The target is a CoA-binding protein from an Elusimicrobiota bacterium.

Target sequence: MSESCRLSGSGAPEDAVARVLALKTFAVVGCSPKPERPAHYVAAYLKENGYRIVPVNPGQKEILGETCYPNVEAIPFPVDVVVVFRRPEEALEPILAAIAKKAKAVWLQDGITHPVGEEMARQAGLIVVSDDCLMRRHSRAAKPR

Starting minibinder sequence: DYDDYDDYDDDYEDPAARRAYYYAMSQLTAEVYAQFVAEYGADSPQTKEVYRTMMRNLRRMRR

Backbone model:
């Protein structure tokens, strides 16, 4: 009777998603210059919907009309959310950067999980969402209830 | 499929910028590795994961 079972798995609760979508400045790690890629059109969607987008890609100087930084650490102002468009084995570094930058949240896009990094971020107090899409969640939340 | 989830190699205009990025990432993960050894021990799953990430960055720096 006294035993509690902690559910395993991501648990992307509606409350955590709503908290992330209420923030303003989104660093997009792995942002792509190619319009057909999710790492581009999700960022474009967020920018069109009033969010401040900060592209992060060491191979680019500008994406979506915004200055592109080589890494999160190089951004010279605070960021609220670090969005990760990097394959899972490369997701640890942007998560560590989000912790060091004192971001409020880290969001791993569709198909991306990193259990070690996700737990580190939770332990550091960040909101963590994984294997989910900001554009899909925002478009659903924009419909009035 | 998300082809954008590959490494950054297709986006680099300058090989020196690629090397500098992976050097910086290797330093970041080396610092975390040292902290994890002290906190969790060298054999813990989380410390092993950080070690693998550090080594991957070092390999990529040399390419």
């Amino acid at each position: 009777m006294s035993e509690s079972c902690r559910l395993s798995g991501s648990g992307a609760p509606e409350d955590a998603v709503a908290r992330v979508l209420a923030l303003k400045t989104f660093a997009v790690v792995g942002c792509s210059p190619k319009p057909e890629r999710p790492a581009h059109y999700v960022a474009a969607y967020l920018k069109e919907n009033g969010y401040r987008i900060v592209p992060v890609n060491p191979g680019q100087k500008e994406i979506l009309g915004e200055t592109c930084y080589p890494n999160v650490e190089a951004i010279p102002f605070p960021v609220d959310v670090v969005v990760v468009f990097r394959r899972p084995e490369e997701a640890l570094e942007p998560i560590l950067a989000a912790i060091a930058k004192k971001a409020k949240a880290v969001w791993l896009q569709d198909g991306i999980t990193h259990p070690v990094g996700e737990e580190m971020a939770r332990q550091a107090g960040l909101i963590v969402v994984s294997d989910d899409c900001l554009m899909r969640r925002h478009s659903r939340a924009a419909k009035p209830r | 499929d998300y082809d954008d989830y590959d490494d950054y190699d297709d986006d680099y205009e300058d090989p020196a910028a690629r090397r500098a990025y992976y050097y910086a990432m290797s330093q970041l993960t080396a610092e975390v590795y040292a902290q994890f050894v002290a906190e969790y021990g060298a054999d813990s799953p989380q410390t092993k994961e950080v070690y693998r990430t550090m080594m991957r960055n070092l390999r990529r720096m040399r390419r």

All structures and binding effects here are computed estimates that only experiments could confirm.

Problem: On the binder's second helix, N57 hydrogen-bonds to target E93. What follows from replacing N with S at position 57?

Solution: The mutant ranks lower, so the starting design remains the current lead. It has no reliably predicted pose, but serine may be too short to reach E93.

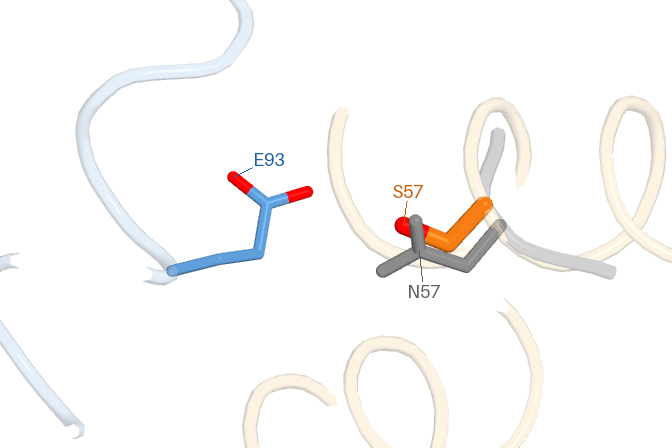
N to S at position 57, with the old side chain gray, the new one orange and target E93 blue. In every panel, a dashed line is a polar contact in that particular model; some don't hold up in repeat predictions, and the text doesn't count them.

Problem: M25, on the binder's first helix, rests against target E93. How does M to R at position 25 fare?

Solution: The modelled interaction gets much stronger, and this mutant becomes the current lead. R25 forms salt bridges with target E73 and E93, so a positive charge probably suits this acidic patch better than neutral methionine. Nearby packing also shifts: binder T29 meets E93, while binder L28 and V32 draw back from target L96.

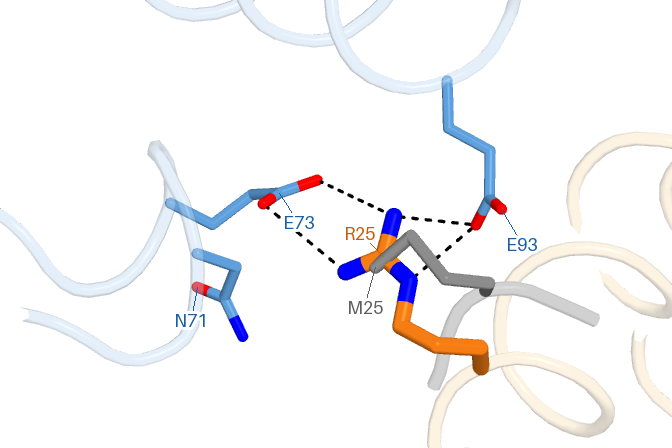
M to R at position 25, with target N71, E73 and E93.

Problem: In the binder's loop, Y5 lies against target R86, R87, P88 and I112. Y8 hydrogen-bonds to the target's G30 backbone and contacts its N57, P58 and R86, while Y12 touches its P58 and G59. Binder R60 pairs with target E90. What comes of Y to D at positions 5 and 8, Y to N at position 12 and R to W at position 60?

Solution: The predicted loss is large, and the mutant is dropped. No dependable pose emerges. Removing three aromatic rings and a salt bridge plausibly strips away too much interface, though no single replacement can be blamed.

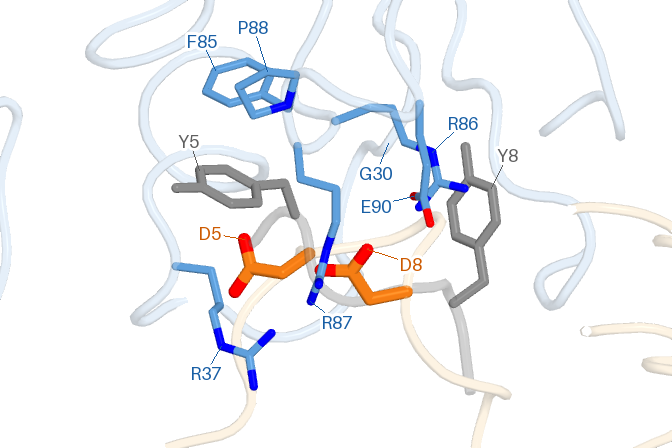
Y to D at positions 5 and 8, laid onto the earlier pose near target G30, F85, R86 and R87.

Problem: Binder D11 hydrogen-bonds to target N57. Does lengthening it, with D to E at position 11, matter?

Solution: The ranking is essentially unchanged, and D11 stays. E11 only grazes target K34, while binder D6 gains a hydrogen bond to target S32, perhaps offsetting the lost one.

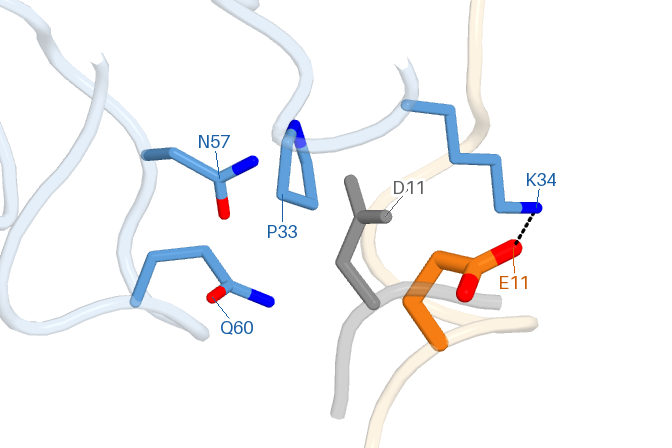
D to E at position 11, with target P33, K34, N57 and Q60.

Problem: T53, on the binder's second helix, sits against target E93. What does T to L at position 53 do?

Solution: It underperforms in silico and is not kept. Leucine reaches target L92 as well as E93, but binder D6, T29 and P45 lose contacts. The extra bulk may disturb the fit elsewhere.

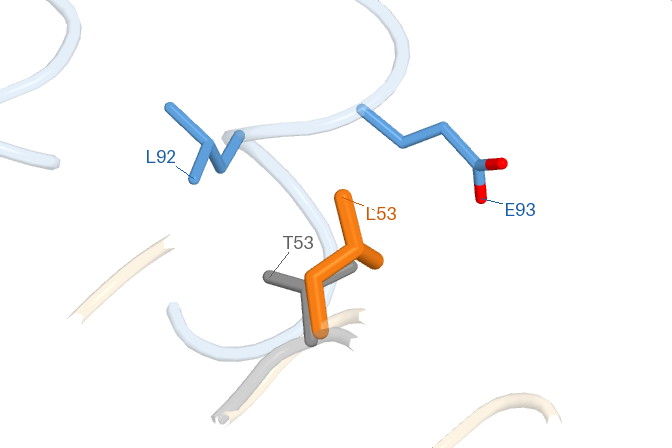
T to L at position 53, with target L92 and E93.

Problem: Binder Y22 lightly brushes target R86, and binder N57 bonds to target E93. How about Y to F at position 22 with N to I at position 57?

Solution: The pair ranks far lower and is discarded. F22 has no lasting contact, I57 hardly reaches E93, and binder R25 loses its bridge to target E73. Isoleucine's inability to hydrogen-bond through its side chain is a plausible cause, although the two replacements are not separated.

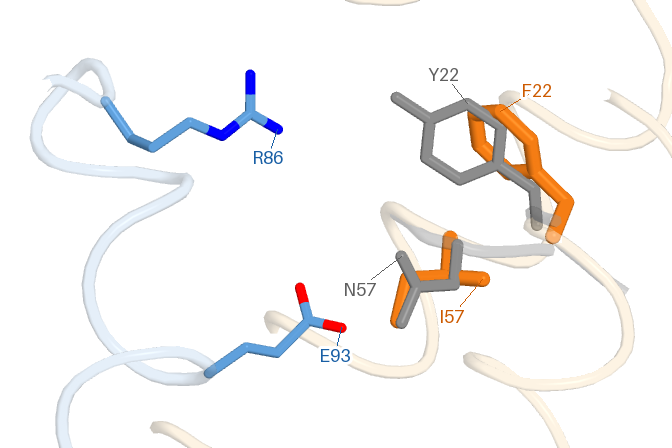
N to I at position 57 and Y to F at position 22, with target R86 and E93.

Problem: The backbone of binder D6 hydrogen-bonds to target R86, and binder D11 bonds to target N57. Binder V32 and V50 just reach target L96, with V50 also skimming target L92. What results from D to M at position 6, D to E at position 11, V to Y at position 32 and V to I at position 50?

Solution: The combination is computed to be favorable, and all four enter the current lead. M6, Y32 and I50 settle against target G30, L96 and L92 respectively, while E11 grazes target G59. Fuller hydrophobic packing is the likely benefit, since E11 alone made little difference.

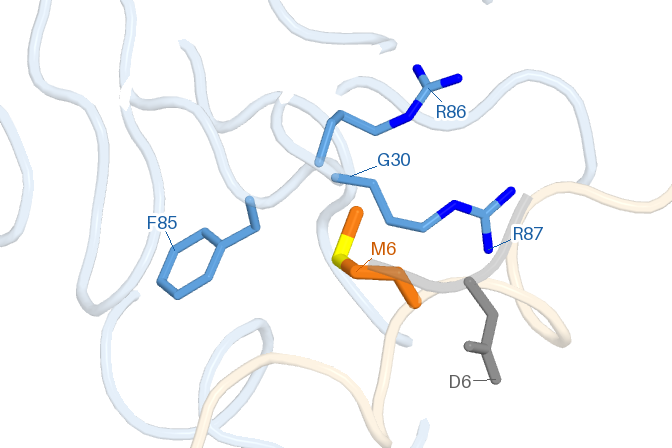
D to M at position 6, with target G30, F85, R86 and R87.

Problem: Binder N57 still hydrogen-bonds to target E93. How does N to S at position 57 fare in this new background?

Solution: The modelled interaction gets much weaker, so N57 stays. Serine makes no stable contact and the pose shifts. Binder R25 trades target E73 for E90 and approaches the target's positively charged R86. The asparagine's bond appears to help hold the helices in place.

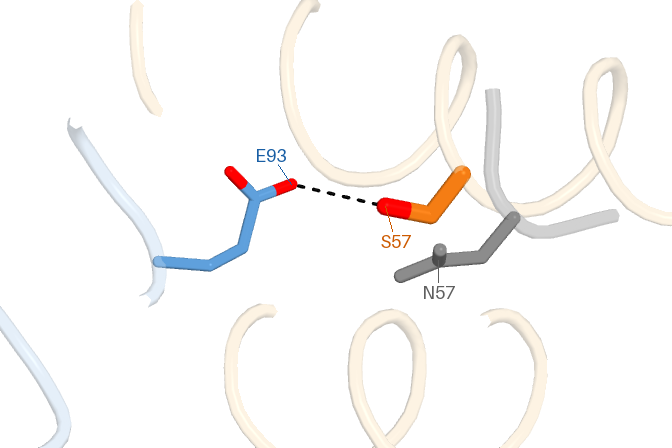
N to S at position 57, with target E93.

Problem: Binder M6 lies against target G30, and binder P45 skims target V116. What is the effect of M to D at position 6 with P to A at position 45?

Solution: The mutant ranks about level with the current lead, which is retained. D6 hydrogen-bonds to target S32 and forms salt bridges with target K34 and R37, while A45 remains marginal. The new polar contacts may merely balance the lost packing and the cost of shedding water.

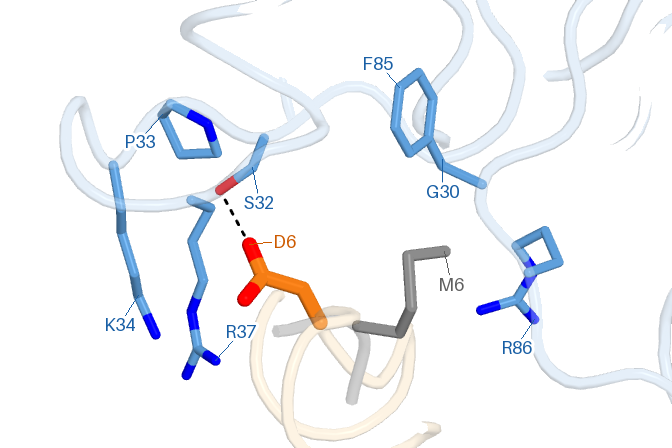
M to D at position 6, with target G30, S32, K34 and R37.

Problem: Binder Y2 has no regular partner, while binder R25 bridges target E73 and E93. What happens with Y to R at position 2 and R to M at position 25?

Solution: There is a predicted loss, and neither is adopted. R2 finds no partner either, and M25 simply rests on E93. Losing both salt bridges is the likely cause, mirroring the earlier gain from arginine alone.

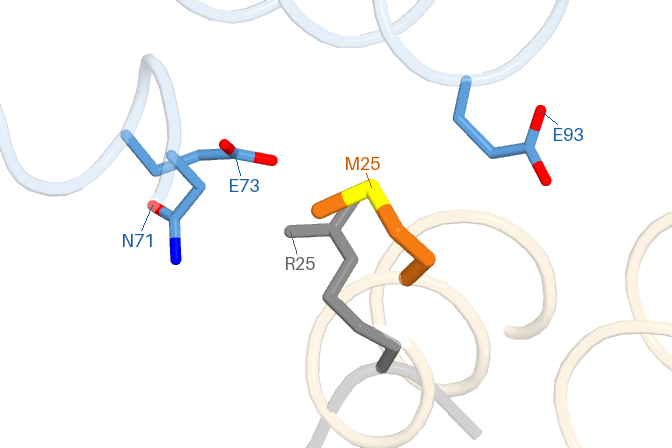
R to M at position 25, with target N71, E73 and E93.

Problem: Binder M6 contacts target G30, and binder D10 touches nothing consistently. Where do M to F at position 6 and D to N at position 10 leave the design?

Solution: The computed result is about the same, so the current lead stands. F6 and N10 only brush target R37 and K34 respectively. Position 6 seems to tolerate quite different side chains.

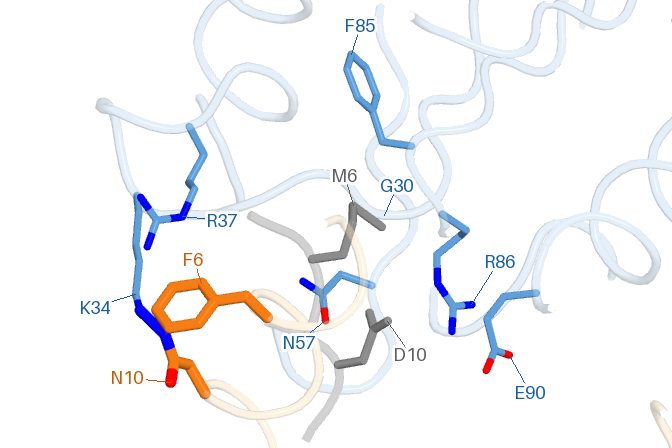
M to F at position 6 and D to N at position 10, with target G30, K34 and R37.

Problem: Binder Y40 grazes target M120. Binder R60 forms a salt bridge with target E90 but lies near the target's like-charged R86 and R87. How do Y to V at position 40 and R to Q at position 60 fare?

Solution: They are computed to be unfavorable and are left behind. Neither new residue keeps a contact, and the pose moves, separating binder R25 from target E73 and binder I50 from target L92. The E90 bridge may be worth more than the nearby repulsion costs, though V40 could share the blame.

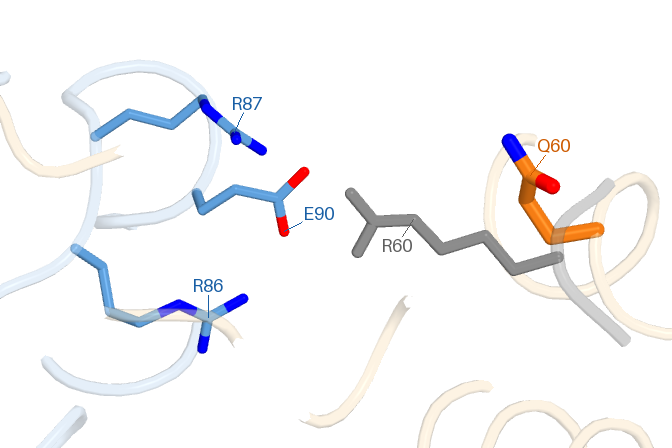
R to Q at position 60, with target R86, R87 and E90.

Problem: Binder D10 lacks a stable contact, while binder Y12 lies on target P58 and hydrogen-bonds to its backbone. What about D to E at position 10 with Y to M at position 12?

Solution: This mutant outperforms in silico and becomes the current lead. E10 remains unpartnered, and M12 keeps the P58 packing without the hydrogen bond. These contacts do not explain the gain.

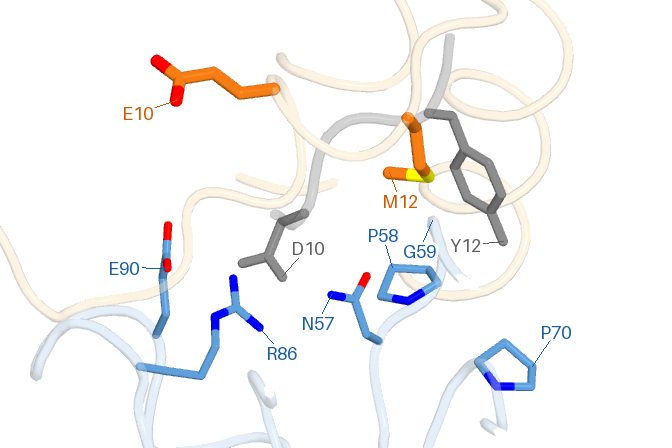
Y to M at position 12 and D to E at position 10, with target N57, P58 and G59.

Problem: Binder Y2 skims target R37, and binder D4, T29 and Q46 rest on target P38, E93 and the V116/M120 pair respectively. What follows from Y to D at position 2, D to V at position 4, T to K at position 29 and Q to W at position 46?

Solution: A large predicted loss rules out the set. D2 has no lasting contact, V4 moves to target F85, K29 forms a salt bridge with target E93, and W46 meets target E119, M120 and Q123. Binder Y40, I50 and T53 lose or switch partners, suggesting that the larger side chains unsettle the helices despite the added bridge.

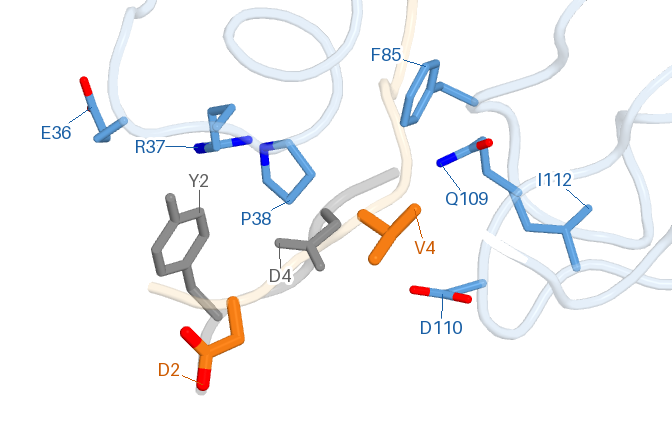
D to V at position 4 and Y to D at position 2, with target R37, P38 and F85.

Problem: Binder E49 hydrogen-bonds to target H114 and touches target V116, while binder T53 contacts target E93. What do E to Y at position 49 and T to H at position 53 bring?

Solution: The mutant ranks far lower and is set aside. Y49 keeps the H114 bond, both new rings meet target L92, and H53 leaves E93. Binder R25 again swaps target E73 for E90, near R86. Crowding is a plausible reason, consistent with the earlier leucine at position 53.

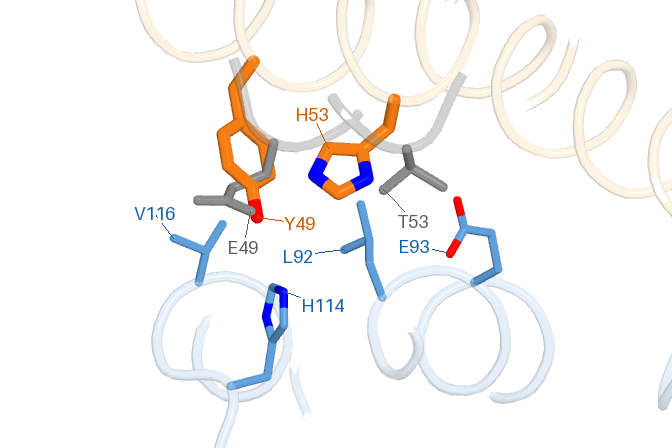
E to Y at position 49 and T to H at position 53, with target L92, E93, H114 and V116.

Problem: F36, on the binder's first helix, spans target L96 and M120. How does F to V at position 36 compare?

Solution: The modelled interaction gets weaker, so F36 is retained. Valine keeps M120 but loses L96, probably because it is too small to cover this hydrophobic patch.

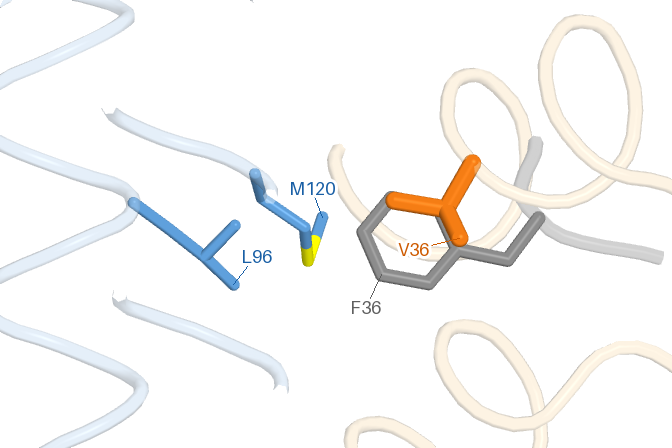
F to V at position 36, with target L96 and M120.

Problem: Binder P45 just reaches target V116, and binder R60 pairs with target E90 beside the target's R86. What comes of P to N at position 45 with R to E at position 60?

Solution: The pair underperforms in silico and is not carried forward. N45 stays peripheral, E60 has no consistent contact, and binder R25 shifts from target E73 to E90. As with glutamine at position 60, the missing salt bridge is the likely cause, though neither replacement is tested alone.

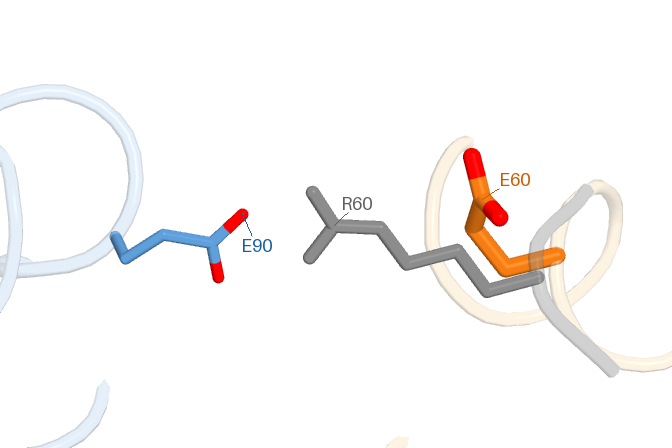
R to E at position 60, with target E90.

The best design overall ranks far higher than the start. It carries M6, E10, E11, M12, R25, Y32 and I50, and its interface is predicted with confidence.

Final sequence: DYDDYMDYDEEMEDPAARRAYYYARSQLTAEYYAQFVAEYGADSPQTKEIYRTMMRNLRRMRR

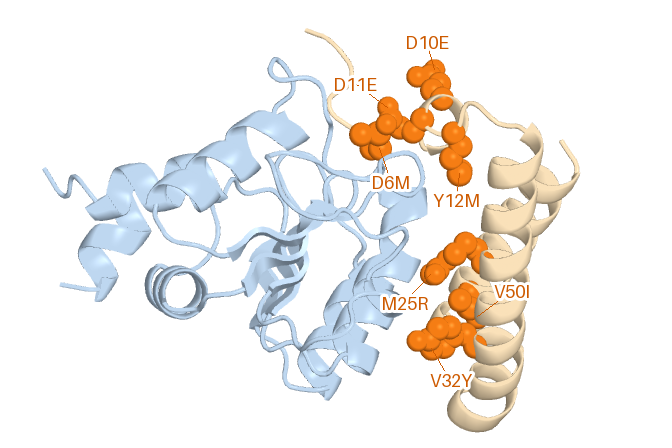
The final complex, with the target pale blue, the binder pale orange and side chains that differ from the start as orange spheres.

The predictions favor a binder that complements the target's acidic residues. The clearest support is for arginine at binder position 25, bridging target E73 and E93, and asparagine at binder position 57, hydrogen-bonding to E93. Arginine at position 60, facing target E90, also appears useful. Beside these, the target's L92, L96 and M120 suit substantial hydrophobic side chains: binder F36 and, on combined evidence, Y32 and I50.

In the binder's loop, the models favor keeping aromatic Y5 and Y8 around target R86, though neither is tested alone, while positions 6, 10 and 11 accept some variety. On the second helix, they favor compact T53 and retain E49 against target H114. They disfavor adding bulk at position 53, shrinking F36, or removing the hydrogen bond at 57 or the positive charges at 25 and 60.